# Reading an antibody interface on RsfS

The target was RsfS, a ribosomal silencing factor from Bacteroidales. Its site combined a strand surface, including W87 and its neighbors, with a helical stretch and adjoining loops.

Target sequence: MVVKKIENKLSQIMVEIAIKGMQDKKAKDITTIDLRNVEGSLFDYYVICTGNSPSHVDTISEAVDLEIKKSTGINPKKVEGLQNCQWVLLDYFDVIVHVMLEETRDFYKIEQMWKDAPQKHLENIE

Starting antibody Fv: VH: DVQLQESGPSLVKPSQTLSLTCSVTGDSITIGFWSWIRKFPGNRLEYMGYVEIGGLTGYNPSLKSRISITRDTSKNQYYLDLNSVTTEDTATYYCANLPKDYWGQGTLVTVSA VL: DIVLTQSPATLSVTPGNSVSLSCRASQSISSYLHWYQQKSHESPRLLIKAASTRVSGIPSRFSGSGSGTDFTLSINSVETEDFGMYFCQQSYPFLLTFGGGTKLEIK

In silico complex, binder last:
């Protein structure tokens, strides 16, 4: 299953690139969720982070998009939420990026929905 | 004030597709988890699935081969399609946003020959 | 799937008396258990979220307790408007599931 092994590496690389873009713009509470063993999942990973304002959410979202494009040439299939930046989604097929205001993230608790999947919680940069 | 209202047929024949619309006013469906829940005769509630930002969905595994939940953010509506229905799909169908405690009034759908 | 078992299935009570409704989860759900009331011909209404947090506007006679697998909804001094169905619901993890309900009826 060489093709499947190569695809897994690309997803993992995209997660690391997304994290880099998030960290470069000082996103908080960066969390990855490994969905590869979740039955019926169409995605390999969620990457979730927090911005402290709508403009910060916008800046983080842009940084992730630019970093992935620079490193892989891949554009997102879909970007939603940029109108008000309370919750921005960037859809990279196998990797879904969520950039959220703290209050929105605390309210919806999407990582708790998927707590049975392996999660990695990164320390904030400072 | 936020309101959710289900619309669609009240009678569907076996083997057909049950199609319902949830019209949402007072809040945008762009963010959040917009769900369909049904209540069977005998008061059993079943979570059917949701649609969220980006059109991403999560479905009850027992319905996965038959269910589709979609949305149209320009109309602020989301939809349920349940294929190949049987009499066991007779229930009151609710659209809901559970974190916000938004519920529609519910619509009874009877599946009968 | 997380199975939520509610007991009793029916609870008959004279207004003014106090009752406790039980919900037991098949595995630990921490405190992610929510209580709903549904009266005849109405939509469900959230009473208690996260095991013990009363939703704004819900009378203080309603209270919730428990964590892990065993949860209780208590109603002190039941009033006539309290009769109806009560459901527990868990949000930890997906798939979200409901208990089978307890019918609270006049004795």
């Amino acid at each position: 299953m060489v093709v499947k092994k190569i695809e897994n590496k690309l997803s993992q690389i995209m997660v690391e690139i997304a994290i880099k873009g998030m960290q470069d713009k000082k996103a908080k509470d960066i969390t990855t969720i490994d969905l590869r063993n979740v039955e019926g999942s169409l995605f390999d990973y969620y990457v979730i982070c927090t911005g402290n304002s709508p403009s910060h959410v916008d800046t983080i979202s842009e940084a992730v998009d630019l970093e992935i494009k620079k490193s892989t040439g891949i554009n997102p299939k879909k970007v939603e939420g940029l109108q008000n930046c309370q919750w921005v989604l960037l859809d990279y097929f196998d990797v879904i990026v969520h950039v959220m205001l703290e209050e929105t993230r605390d309210f919806y608790k999407i990582e708790q929905m998927w707590k049975d999947a392996p999660q990695k919680h990164l320390e904030n940069i400072e | 004030d936020v309101q959710l209202q289900e619309s669609g047929p009240s009678l569907v024949k076996p083997s057909q597709t049950l199609s319902l619309t949830c019209s949402v006013t007072g809040d945008s469906i762009t963010i959040g988890f917009w769900s369909w829940i049904r209540k069977f005769p005998g008061n059993r509630l079943e979570y059917m699935g949701y649609v969220e930002i980006g059109g991403l969905t999560g479905y009850n595994p027992s319905l996965k081969s038959r269910i589709s939940i979609t949305r149209d953010t320009s109309k602020n509506q989301y939809y349920l399609d349940l294929n190949s229905v049987t009499t066991e799909d007779t229930a009151t169908y609710y659209c809901a946003n559970l974190p916000k405690d938004y519920w529609g009034q519910g619509t009874l759908v009877t599946v009968s020959a | 799937d997380i199975v939520l078992t509610q007991s009793p299935a029916t609870l008959s009570v004279t207004p003014g008396n106090s009752v406790s409704l039980s919900c037991r989860a098949s595995q630990s759900i921490s405190s992610y258990l929510h209580w709903y009331q549904q009266k005849s011909h109405e939509s469900p209404r959230l009473l208690i979220k996260a095991a013990s947090t009363r939703v704004s506007g819900i009378p203080s006679r309603f209270s919730g307790s428990g964590s892990g697998t065993d949860f209780t909804l208590s109603i002190n001094s039941v009033e006539t408007e309290d009769f109806g169905m009560y459901f527990c619901q868990q949000s930890y993890p997906f798939l979200l599931t409901f208990g089978g309900g307890t019918k609270l009826e006049i004795k």

Numbering runs sequentially along each chain. All structures and binding changes came from a computational model that assessed predicted interfaces, and none was measured. Each variant was built on and compared with the best design so far, called the reference.

## 1. Light-chain Y32D

Light-chain Y32, in CDR-L1, packed against target Q112 and hydrogen-bonded to it. With aspartate there, predicted binding was stronger, and the variant became the reference. D32 kept the hydrogen bond without the packing, suggesting that the ring was dispensable, although the contacts did not explain the gain.

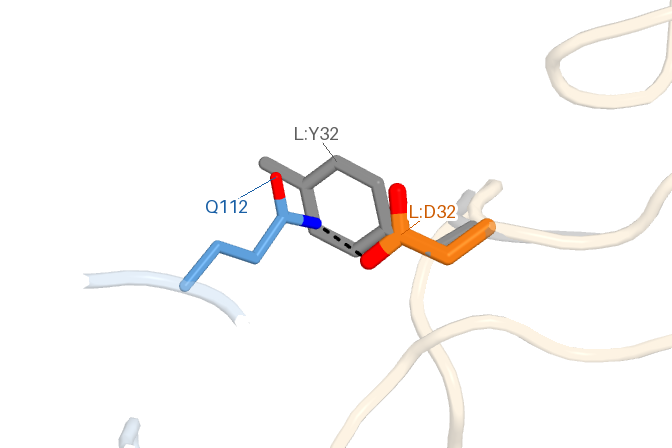
Light-chain Y32D beside target Q112, with the old side chain gray, the new one orange and target residues blue. Each close-up shows one of several predicted models, with close polar atoms joined by dashes; the text counts only contacts that most of the models share.

## 2. Heavy-chain F33V and I53L

Heavy-chain F33, in CDR-H1, lay against target W87, Y108, I110 and M113, while I53, in CDR-H2, touched E80, W87 and L89. The pair ranked far lower and was dropped. No reliable pose emerged. Shrinking the ring or rebranching the isoleucine could each have spoiled the hydrophobic fit.

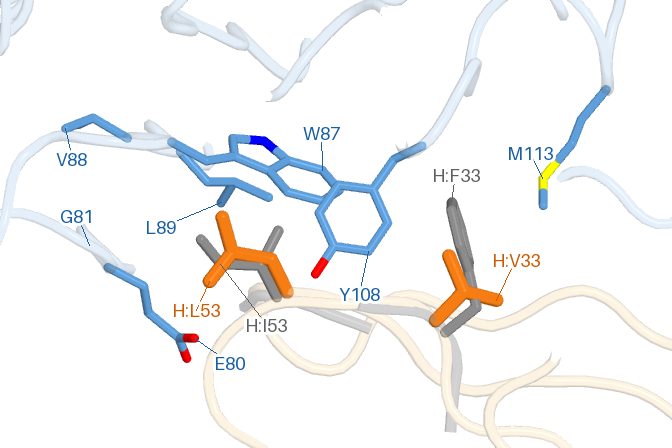
Heavy-chain F33V and I53L with target E80, W87, L89, Y108 and M113.

## 3. Heavy-chain I31E

Heavy-chain I31, in CDR-H1, rested on target W87. Glutamate left predicted binding about the same, so isoleucine stayed. E31 still touched W87, perhaps through its methylene groups, though hydrogen bonds from the heavy-chain G54 backbone to target K78 and from light-chain D32 to target Q112 disappeared.

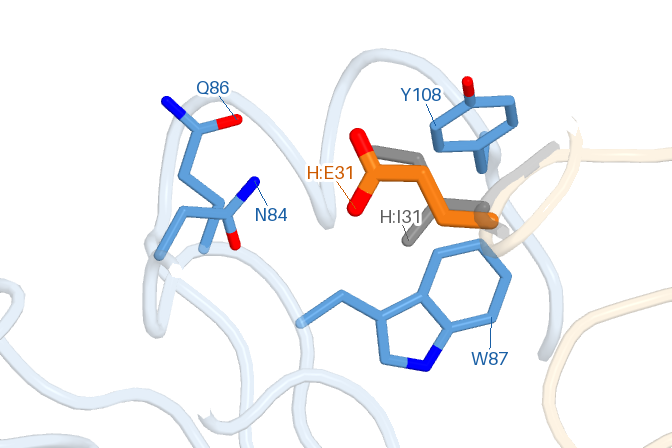
Heavy-chain I31E near target Q86, W87 and Y108.

## 4. Heavy-chain G32V

Heavy-chain G32, in CDR-H1, only grazed target W87 and Y108. Valine was predicted to diminish binding sharply and was not kept. The model could not place the antibody with confidence. A branched side chain may have crowded the two rings or disturbed a loop shape that needed glycine.

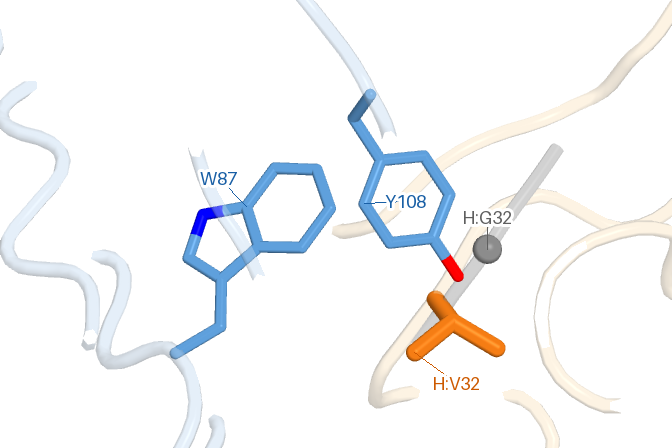
Heavy-chain G32V beside target W87 and Y108.

## 5. Light-chain D32H, F94G and L95I

Light-chain D32 hydrogen-bonded to target Q112. In CDR-L3, F94 packed against target M113 and W114 and made a backbone-to-backbone hydrogen bond with M113, while L95 had no stable contact. This variant badly underperformed in silico, leaving the reference unchanged.

H32 hardly reached Q112, and neither G94 nor I95 held the target. Light-chain P93 gained contact with M113, but that probably could not replace the lost ring and hydrogen bonds.

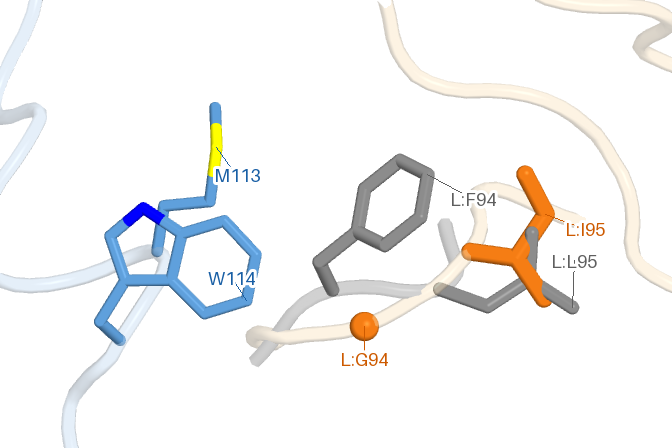
Light-chain F94G and L95I near target M113 and W114.

## 6. Heavy-chain L56V and light-chain F94W

Heavy-chain L56, in CDR-H2, touched target F43, L89 and I96, and light-chain F94 sat against M113 and W114. The variant was predicted to bind worse and was set aside. V56 reached only F43, while W94 kept the phenylalanine's contacts. Reduced packing or an awkwardly large indole might have been responsible.

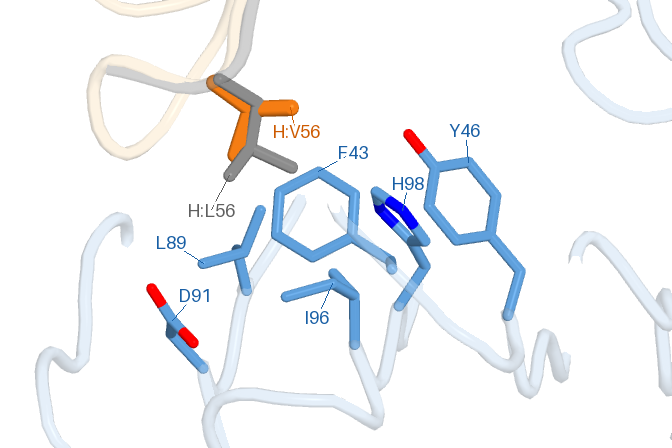
Heavy-chain L56V with target F43, L89 and I96.

## 7. Heavy-chain F33D and light-chain Y92F

Heavy-chain F33 spanned target W87, Y108, I110 and M113, and light-chain Y92, in CDR-L3, leaned on K115. Predicted binding was much weaker, and both swaps were discarded.

D33 merely brushed Y108 and M113, while F92 packed against K109, Q112 and M113. Target Y108 traded contact with heavy-chain P99 for I31, and light-chain D32 lost its hydrogen bond. Placing a carboxylate in a hydrophobic patch was the likelier cost, though the swaps were not separated.

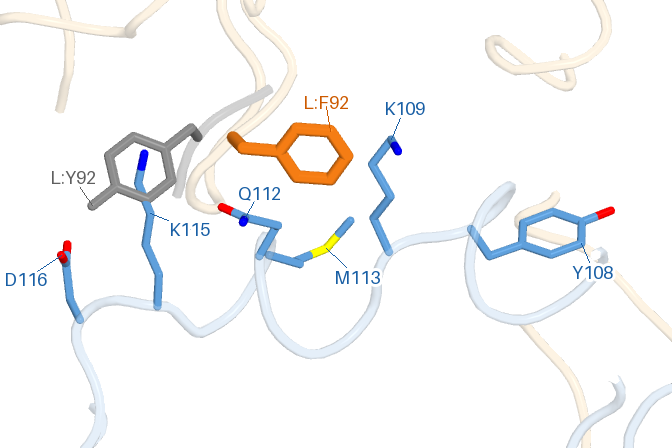
Light-chain Y92F near target K109, Q112, M113 and K115.

## 8. Heavy-chain I31V and G32F

Heavy-chain I31 packed against target W87, and G32 lay just at the edge of W87 and Y108. The combination ranked far lower and went no further. Its pose was uncertain. Crowding at position 32 would agree with variant 4, but I31V could also have contributed.

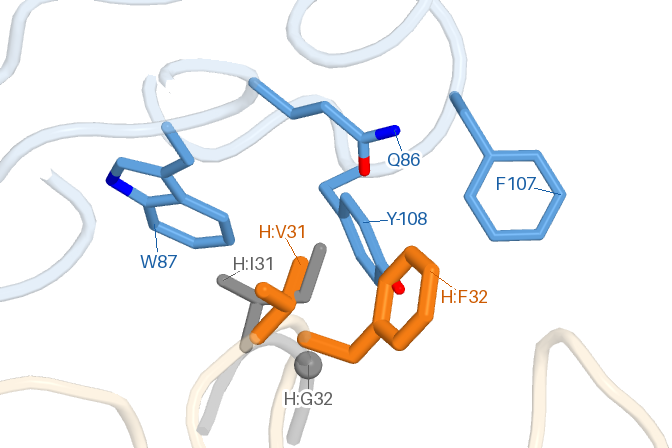
Heavy-chain I31V and G32F, laid onto the reference pose, near target W87, F107 and Y108.

## 9. Heavy-chain L56I, T57A and P99H

Heavy-chain L56 touched target F43, L89 and I96, while its neighbor T57 made no lasting contact. P99, in CDR-H3, packed against target F107 and Y108. The variant outperformed the reference in silico, and all three swaps were carried forward.

H99 kept both aromatic contacts and added a hydrogen bond to the Y108 backbone, which proline cannot donate. Heavy-chain E52 gained one to target Y46. I56 touched only F43, and A57 remained uninvolved. The new bonds plausibly helped, but no swap was isolated. Since I56 shed the same contacts as V56, that loss alone was a doubtful explanation for variant 6.

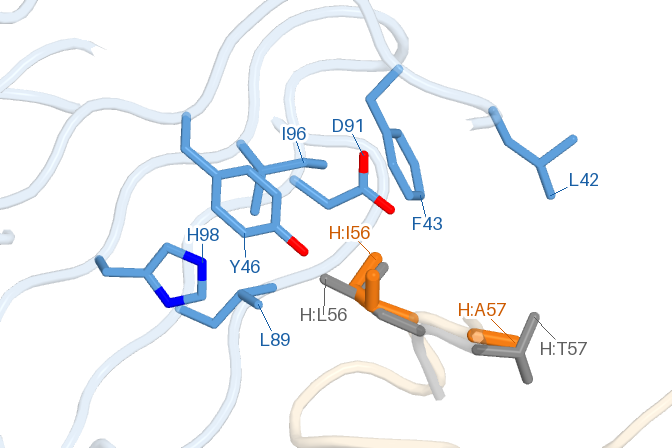
Heavy-chain L56I and T57A near target F43, Y46, L89 and I96.

## 10. Heavy-chain Y50F and I53F, light-chain F94L

In CDR-H2, heavy-chain Y50 touched target M113, and I53 touched E80, W87 and L89. Light-chain F94 packed against W114 and bonded to the M113 backbone. Together the swaps were predicted to diminish binding greatly, so the reference stood. No dependable pose was found. All three residues remained hydrophobic, suggesting that shape, or the tyrosine hydroxyl, also mattered.

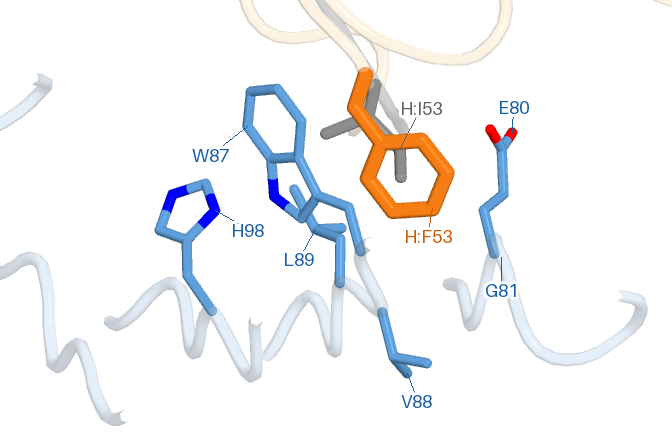
Heavy-chain I53F, laid onto the reference pose, with target E80, W87 and L89.

## 11. Light-chain Y92D

Light-chain Y92 lay against target K115. The aspartate variant ranked about level with the reference and was not adopted. D92 found no steady partner, and a salt bridge that light-chain D32 had by then formed with K115 vanished. Apparently a nearby opposite charge did not guarantee pairing.

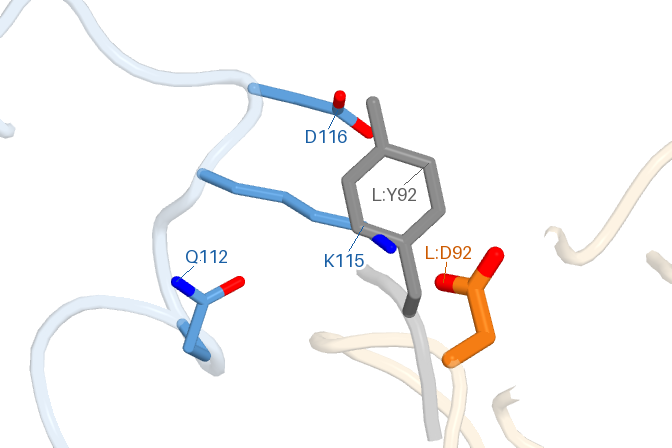
Light-chain Y92D near target Q112, K115 and D116.

## 12. Heavy-chain G32S

Heavy-chain G32 had only glancing contact with target W87 and Y108. Serine was predicted to bind worse, so glycine remained. S32 packed against Y108, but heavy-chain K100 lost contact with target F107. Even a small side chain seemed to disturb the fit, though less than valine had.

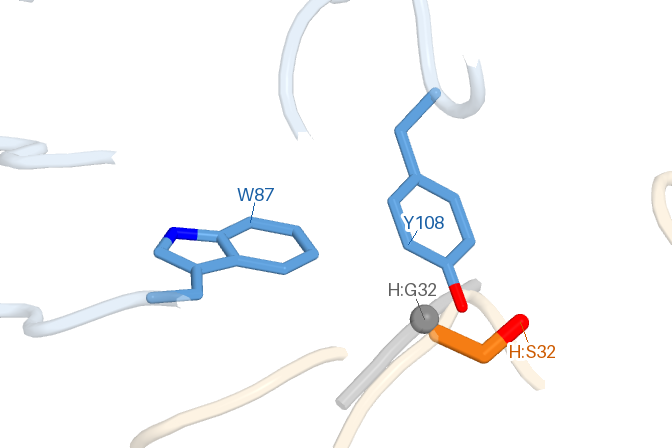
Heavy-chain G32S beside target W87 and Y108.

## 13. Heavy-chain I31F and I53A, light-chain S91T

Heavy-chain I31 and I53 both touched target W87, with I53 also reaching E80 and L89. Light-chain S91, in CDR-L3, had no regular partner. Predicted binding was far weaker, and none of the swaps was retained.

F31 spread across E80, G81, W87 and L89, while A53 kept only L89 and T91 skimmed Q112. Heavy-chain T30 gained contact with E80, but F33 lost W87. The new ring seemed a poor substitute for the original packing.

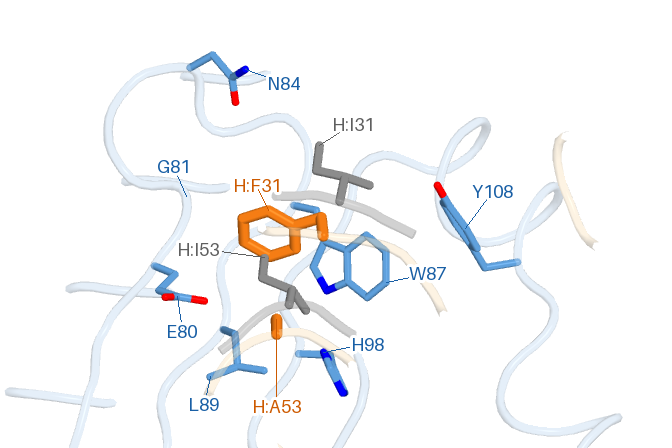
Heavy-chain I31F and I53A with target E80, G81, W87 and L89.

## 14. Heavy-chain I53P

Heavy-chain I53 bridged target E80, W87 and L89. Proline alone ranked far lower and was rejected. P53 touched only W87. Its short ring probably covered the strand surface poorly and may have distorted CDR-H2.

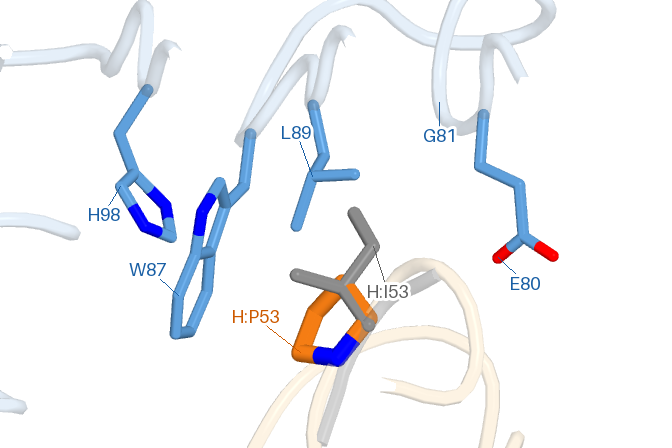
Heavy-chain I53P with target E80, W87 and L89.

## 15. Heavy-chain T30G, Y50R and G54N

Heavy-chain T30, in CDR-H1, grazed target E80, Y50 packed against M113, and the G54 backbone hydrogen-bonded to E80. The variant underperformed by a wide margin in silico, and the reference held.

The pose shifted. G30 still grazed E80, R50 scarcely met M113, and N54 touched F43 instead of bonding to E80. Heavy-chain I31 and H99 gained contacts, but F33 lost target I110, E52 lost Y46 and I53 lost E80. Charge beside methionine or loss of glycine's flexibility may have displaced the antibody.

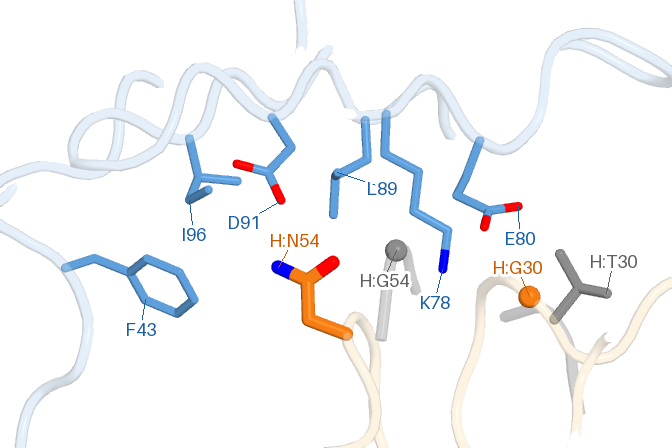
Heavy-chain G54N and T30G near target F43, K78 and E80.

## 16. Light-chain Y92D and P93K

Light-chain Y92 packed against target K115, and P93 against D116. The pair was predicted to boost binding and became the reference.

D92 formed a salt bridge with K115, while K93 formed one with D116 and packed against both residues. The light-chain S91 backbone gained a hydrogen bond to Q112. These gains apparently outweighed losing the light-chain D32 salt bridge, the heavy-chain H99 hydrogen bond and the F33 contact with target I110. Because Y92D alone had been neutral, P93K probably supplied the benefit or enabled D92 to pair.

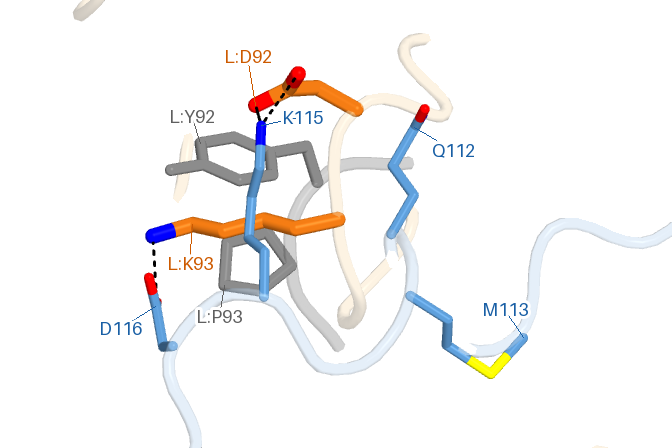
Light-chain Y92D and P93K with target K115 and D116.

## 17. Heavy-chain F33L and G54P

Heavy-chain F33 touched target W87, Y108 and M113, and the G54 backbone hydrogen-bonded to K78 and E80. This variant was predicted to bind much worse and was dropped. It yielded no trustworthy pose. Leucine lacks a flat aromatic face and proline lacks a backbone NH, so either swap could have been costly.

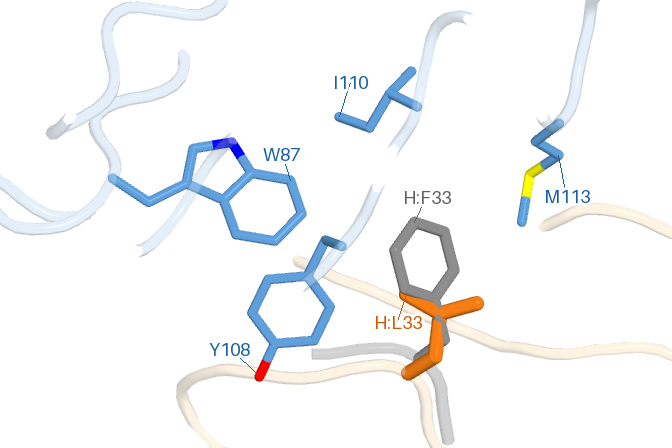
Heavy-chain F33L, laid onto the reference pose, with target W87, Y108, I110 and M113.

## The final design

Variant 16 was the best overall, ranking far higher than the start with a confidently predicted interface. It carried heavy-chain L56I, T57A and P99H, and light-chain Y32D, Y92D and P93K.

Final sequence: VH: DVQLQESGPSLVKPSQTLSLTCSVTGDSITIGFWSWIRKFPGNRLEYMGYVEIGGIAGYNPSLKSRISITRDTSKNQYYLDLNSVTTEDTATYYCANLHKDYWGQGTLVTVSA VL: DIVLTQSPATLSVTPGNSVSLSCRASQSISSDLHWYQQKSHESPRLLIKAASTRVSGIPSRFSGSGSGTDFTLSINSVETEDFGMYFCQQSDKFLLTFGGGTKLEIK

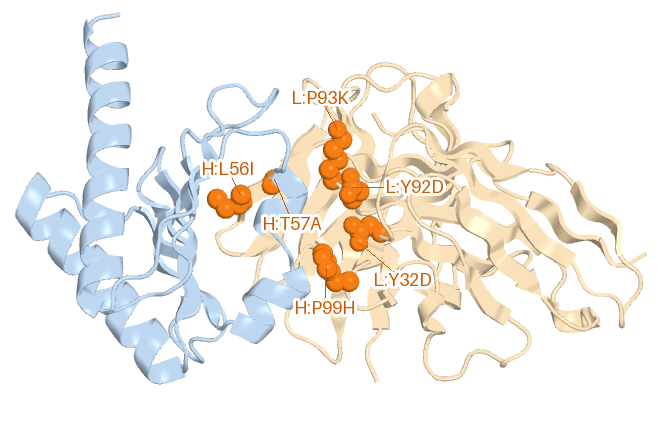
The final complex, with the target pale blue, the antibody pale orange and side chains that differ from the start as orange spheres.

## What this target wants

The predictions favored a closely fitted hydrophobic center: aromatic heavy-chain F33 against target W87, Y108 and M113, and branched I53 against E80, W87 and L89. Heavy-chain Y50 and light-chain F94 completed the packing around M113. Heavy-chain position 32 did best as glycine, and G54 supplied backbone hydrogen bonds. The evidence for F33, Y50, G54 and F94 came only from combined swaps.

Around that center, the predictions favored polar partners: light-chain D32 for target Q112, and D92 with K93 for K115 and D116. Heavy-chain H99 beside target F107 and Y108, and I56 beside F43, were favored as part of a group, while position 31 tolerated glutamate.

The predictions argued against adding a side chain at heavy-chain 32, putting proline at 53, or trading the central aromatic rings for small or charged residues.